Designing a minibinder against an ArsC family transcriptional regulator

The target is an ArsC family transcriptional regulator.

Target sequence: MLTIYVIHNCDTCRKAIKALDASGHPYQVHDLRKDGVSAALLEHILERVPVMTLLNKRSTTWRNLSDADKSGVDTDDLDSNKVRSLLMANPTLIKRPLLDTGDEIRVGYRDGDYDNL

Starting binder sequence: SIFYEILEILKGLNIEEIKEFLEYLVEEEGFDAETIDNFGYSIVEENPELSDELVDFVVELMKRIKKREAEQ

Here is the predicted structure of the unmutated complex.
């Protein structure tokens, strides 16, 4: 089962969904803001995607973080509770879309990325 | 939707025109902080060279919106 993680009014997410529709594969949509990011979901994602790959450093949310908060998030040896709390509270820190294929989680979307599903 | 129609207009503009149009949307049309943030994000995704300048502007514009809402 494919699951795509998105945020509303996201052009890249819109393109990814159009590609999934065209693929004919069944899939579920999870809106990271409206449906939320549970601790269990985040653990599932972080087991498959390094935090440094997952972080959206081009977000306004990242730009607004204090230097102390950035330092605690921007390292491989993270305080898991603080990092998890920040990501759950600030879904826009998470790169989007994410596609969970059951075998892997793919981060981001460019034209043609879903041709090999 | 109206979001994606406006986004296509924004994508056709240069950085100074983008800033002016985003400010217009906030000041004259009352667009909220989340929607302005989503416009900025979508533009930066296709134009990463604009990231520092546009993200800084969007941050300041969002702060203006939130300050105005808090004063109401």

Every structure and outcome described here comes from computational prediction, not from measured binding.

1. What does F3→T, in helix 1 of the binder, do to the starting design? It is predicted to be harmless, but brings no gain and is not kept. F3 rests against target N9, whereas the smaller threonine makes no lasting contact. Binder N38 and Y41 pick up contacts with target C10, and N38 hydrogen-bonds to target R96, which may offset the loss.

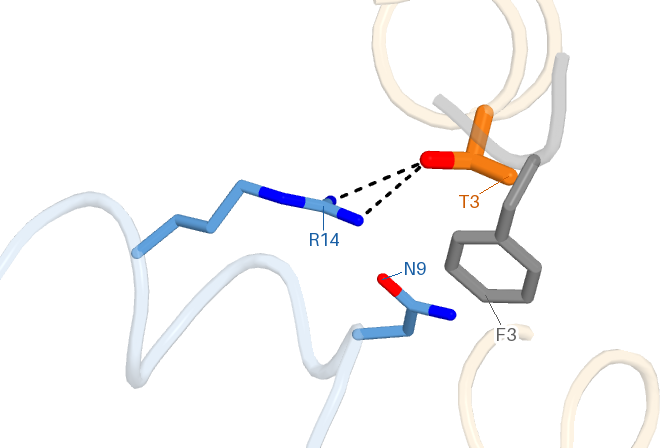
F3→T near target N9 and R14, with the old side chain in gray, the new one in orange and target residues in blue. Each close-up shows one of several predicted models, with close polar atoms joined by dashes; the text follows the consensus of the predictions, so the two can differ.

2. How does the binder fare with E45→R in helix 3? The prediction is that this is very harmful, so the parent sequence stays. E45 only grazes target T12, and the mutant cannot be placed reliably on the target. Turning an acid into a base may be unfavorable at such an arginine-rich site, but the contacts do not establish a cause.

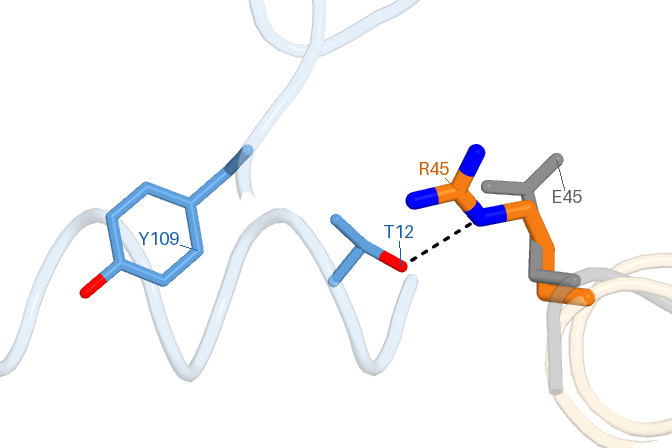
E45→R, shown with target T12 and Y109.

3. What follows from V55→I in binder helix 4? This mutation is predicted to be harmless, with no benefit to carry forward. Valine and isoleucine both lie against target T60 and R63. The position seems to have room for a slightly larger branched hydrophobic side chain, though the added carbon reaches no new partner.

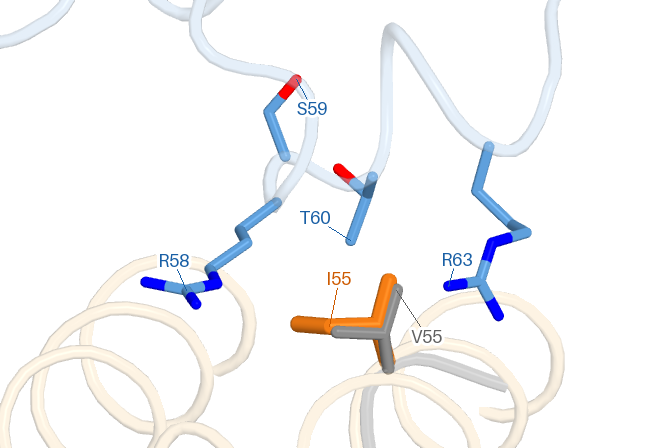
V55→I beside target R58, S59, T60 and R63.

4. What happens when F3→Q in binder helix 1 is combined with Y41→L and S42→K in helix 3? Together they are predicted to be very harmful and are discarded. In the parent sequence, F3 touches target N9, Y41 leans on target R96, and S42 just brushes target N9 and D11. The mutant has no dependable binding geometry. Losing the ring against R96 or crowding the target loop with lysine could be responsible, but neither is tested alone.

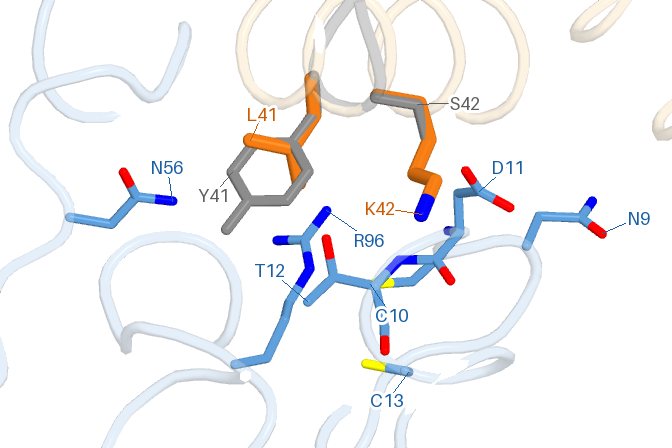
Y41→L and S42→K, with the mutant laid onto the earlier design's pose, near target N9, C10, D11, T12, C13, N56 and R96.

5. Where does F3→S in helix 1 leave the binder? About where it was: the mutation is predicted to be harmless and is not adopted. Serine trades the ring's contact with target N9 for hydrogen bonds to target D11 and R14. Binder N38 gains hydrogen bonds to target R96 and the N9 backbone, while binder K11 loses its salt bridge to D11. The gains and losses appear to balance.

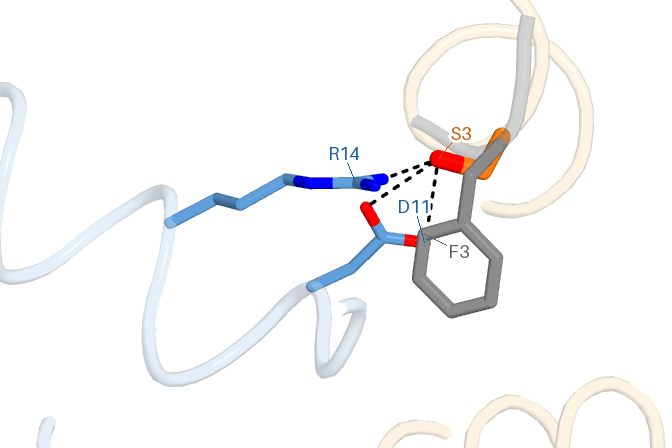
F3→S with target D11 and R14, the old binder laid onto the new pose.

6. What is the effect of G40→H in binder helix 3? It is predicted to be helpful, and this mutant becomes the parent sequence. Glycine has no consistent contact, whereas histidine lies against target T60, plausibly filling unused space. Binder N38 and Y41 also reach target C10, and N38 hydrogen-bonds to target R96. The gain comes despite lost salt bridges from binder K11 to target D11 and from binder D52 to target R63.

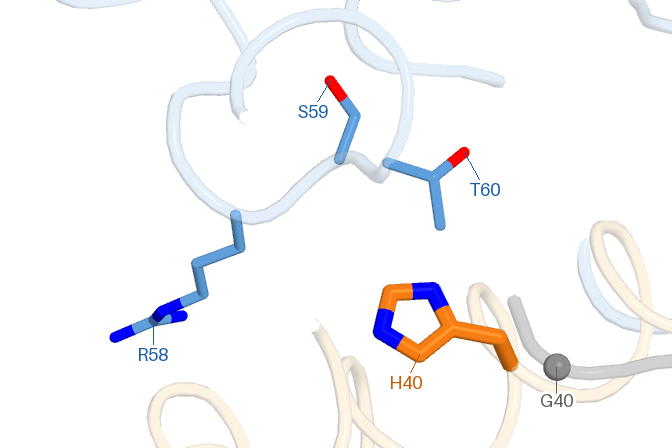
G40→H alongside target R58, S59 and T60.

7. How does E16→N in binder helix 2 compare with the new parent sequence? The exchange is predicted to be harmless, changing little, and E16 stays. Neither side chain holds a contact with the target, which probably explains why removing the charge matters so little.

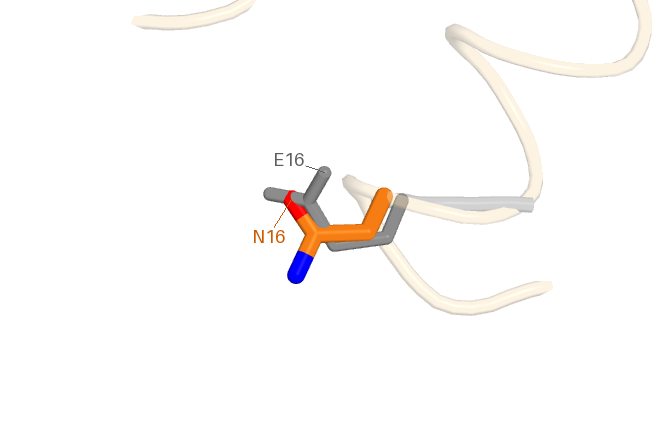
E16→N, with no target residue close enough to be drawn.

8. What comes of making E29→K, S42→N and S51→A together, in binder helices 2, 3 and 4 respectively? The combination is predicted to be helpful, and all three enter the parent sequence. S42 hydrogen-bonds to target T12, while the longer asparagine bonds instead to the backbone of target N9 and D11. Position 51 touches target R58 as either residue, and position 29 stays out of contact. Binder Y4 gains contacts with target N9 and C10, including a backbone hydrogen bond, as binder N38 lets go of target C10 and R96. The N42 amide is a plausible source of the gain, but its share is not isolated.

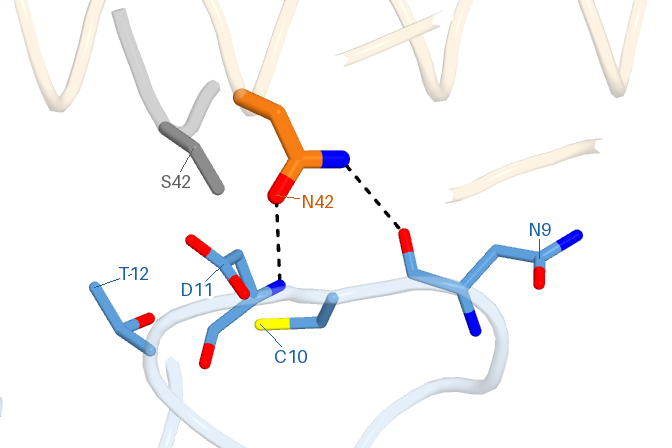
S42→N next to target N9, C10, D11 and T12.

9. How does the design respond to V59→K in binder helix 4? Lysine here is predicted to be very harmful, so valine remains. Both residues contact target T60, R63 and N64, and binder D52 even regains its salt bridge to R63, so the contacts alone do not explain the drop. One possibility is that a positive charge is costly in a sheltered spot beside an arginine.

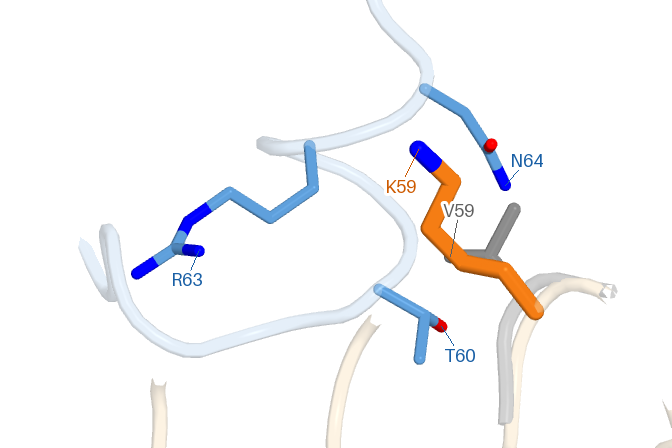
V59→K with target T60, R63 and N64.

10. What if the binder takes F3→S and L7→K in helix 1, plus E34→W in helix 3? This set is predicted to be very harmful and is dropped. Position 3 shifts from target N9 to D11. L7 loses its packing against D11, and the lysine sits near the like charge of target K15. Tryptophan touches target R33 and T92 but cannot keep the salt bridge from E34 to R33. Binder Y4 also loses its hold on target N9 and C10. Since F3→S alone is tolerated in an earlier background, the charge changes are the likelier causes.

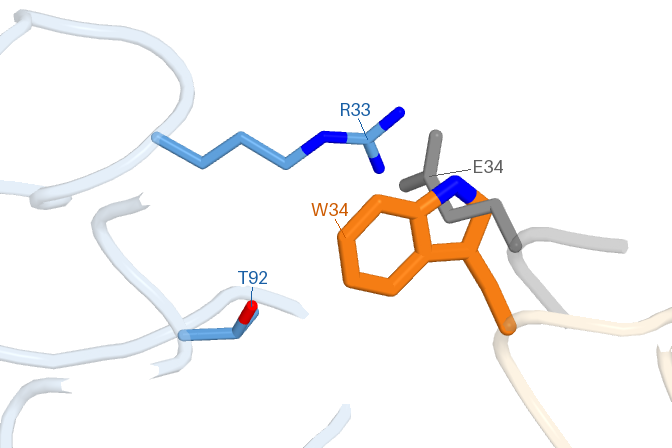
E34→W near target R33 and T92.

11. What does N38→D in binder helix 3 bring? The mutation is predicted to be helpful and joins the parent sequence. Asparagine simply rests against target N9. Aspartate keeps that contact, hydrogen-bonds to N9 and forms a salt bridge with target R33. The benefit probably comes from adding a complementary charge with almost no change in shape.

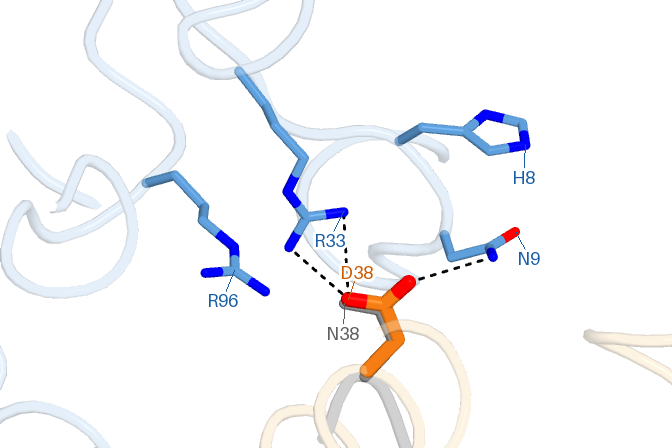
N38→D among target H8, N9, R33 and R96.

12. How does K63→A in binder helix 4 turn out? It is predicted to be harmless, without improving on the parent sequence, which is retained. Binder K63 only skims target N64, and alanine has no stable contact. So marginal an interaction appears to contribute little.

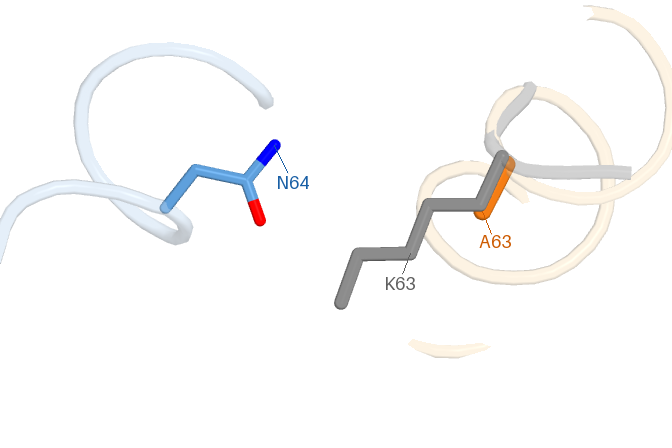
K63→A beside target N64.

13. What is the result of Y4→W and E8→Y in binder helix 1, together with D37→S in helix 3? These mutations are predicted to be very harmful as a group, and none is kept. Tryptophan covers target N9, C10, D11 and R14 as Y4 does, but lacks its hydrogen bond to the C10 backbone. Y8 removes a negative charge near target D11 without finding a partner. S37 still hydrogen-bonds to target T60 but no longer packs against it, and binder L7 parts from D11. The losses at positions 4 and 37 are reasonable suspects, though their effects cannot be separated.

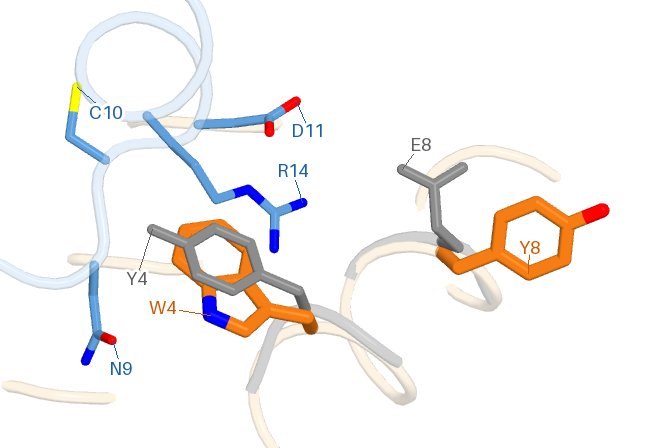
Y4→W and E8→Y with target N9, C10, D11 and R14.

14. What about Y4→E on its own, in binder helix 1? This substitution is predicted to be very harmful, and tyrosine stays. Glutamate keeps contact with target R14 and adds a salt bridge to it, but gives up the packing on target N9, C10 and D11 and the hydrogen bond to the C10 backbone. Binder L7 and H40 also lose touch with target D11 and S59, respectively. A charge pair apparently cannot replace the fit of tyrosine along this stretch.

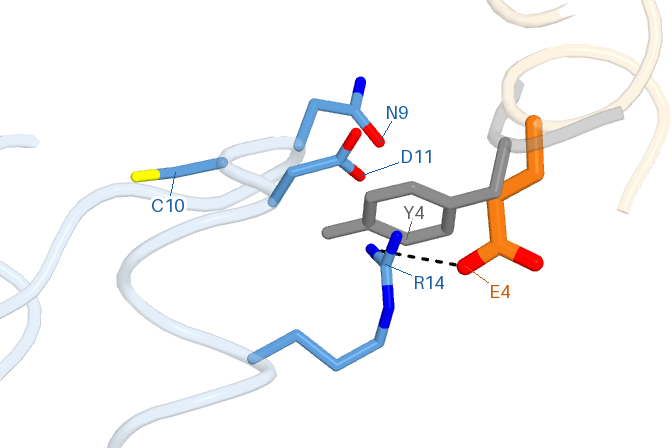
Y4→E facing target N9, C10, D11 and R14.

15. What does N42→F in binder helix 3 do? Phenylalanine is predicted to be very harmful here, leaving the parent sequence unchanged. The ring contacts target D11 but cannot reproduce the amide's hydrogen bonds to the backbone of target N9 and D11. Binder F3 and Y4 lose N9, and Y4 loses its bond to target C10, suggesting that the bulk disturbs the surrounding fit. New contacts, including a salt bridge from binder D38 to target R96, do not make up for it.

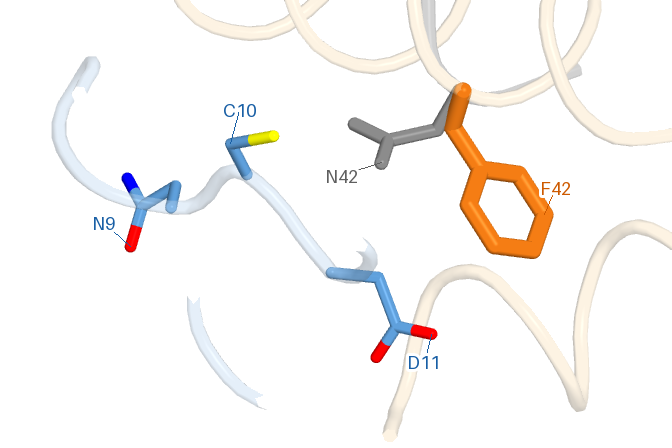
N42→F by target N9, C10 and D11.

16. How does a mutant fare with F3→Y, V44→Y and M62→H, in binder helices 1, 3 and 4 respectively? The trio is predicted to be very harmful and is set aside. Y3 keeps the contact with target N9 and adds a hydrogen bond to its backbone, while Y44 settles against target R58, which valine hardly reaches. However, M62 packs against target T60, whereas histidine only grazes T60 and N64. Binder D37 also loses packing on T60, binder Y4 loses packing on target C10, and binder D38 loses its hydrogen bond to N9. These losses may outweigh the additions, but no single mutation can be blamed.

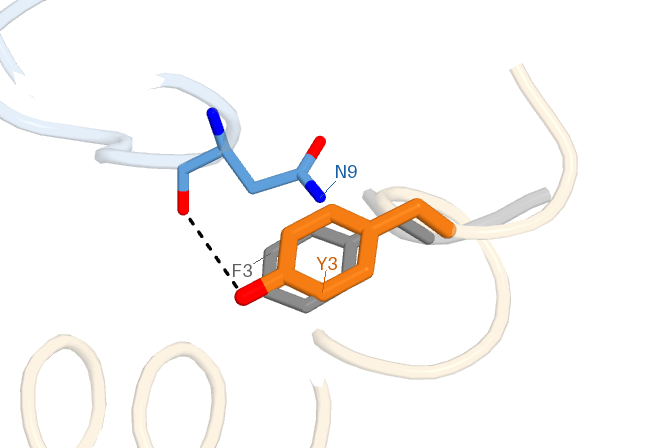
F3→Y next to target N9.

17. What changes with E8→D in binder helix 1? Very little: it is predicted to be harmless and is not carried forward. E8 sits near the like charge of target D11, while the shorter aspartate has no persistent contact. Binder L7 also loses its packing on D11, so any relief from repulsion may be offset, or both effects may be small.

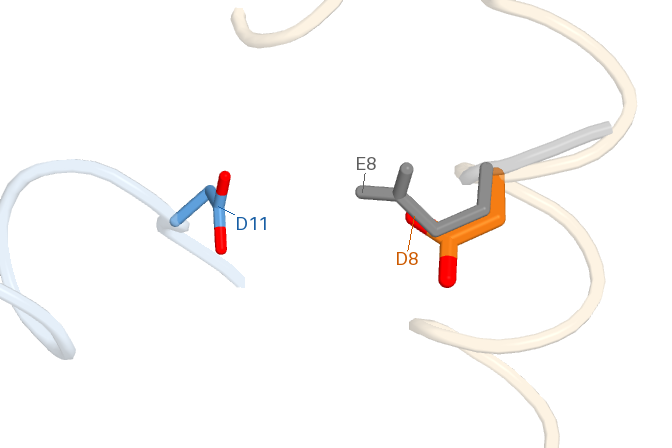
E8→D shown with target D11.

The best design overall is mutant 11, which carries E29→K, N38→D, G40→H, S42→N and S51→A. It is predicted to be far better than the starting binder, and its interface is modelled with confidence.

Final binder sequence: SIFYEILEILKGLNIEEIKEFLEYLVEEKGFDAETIDDFHYNIVEENPELADELVDFVVELMKRIKKREAEQ

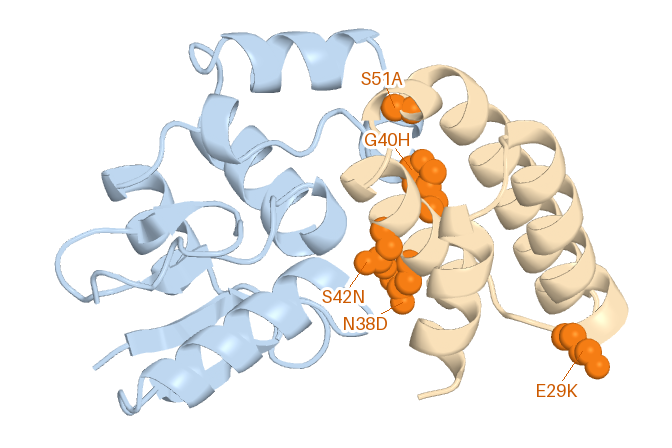
The whole final complex, with the target in pale blue, the binder in pale orange and side chains that differ from the start as orange spheres.

The predictions favor a binder that hydrogen-bonds to the target backbone from N9 to D11. Tyrosine suits binder position 4, where it combines broad packing with a bond to target C10, and asparagine suits position 42. Nearby, acidic side chains at binder positions 34 and 38 pair with target R33, with the direct evidence strongest for D38. Binder Y41 lies against target R96, although its contribution is never tested alone.

Around target T60, R63 and N64, the predictions favor close packing: histidine at binder position 40, valine or isoleucine at 55, and valine at 59. Binder D37, V58 and M62 complete the modelled surroundings of T60. Binder positions 3, 8, 16 and 63 tolerate the single substitutions tried.

The predictions argue against glutamate at binder position 4, a bulky ring at 42, and positive charge at 59 or at 45, where glutamate pairs with target R58 in the final design. Lysine at binder position 7 or 42 is also suspect, though seen only in combinations. A new salt bridge or a larger side chain is generally not favored when it costs the backbone hydrogen bonds or the packing already in place.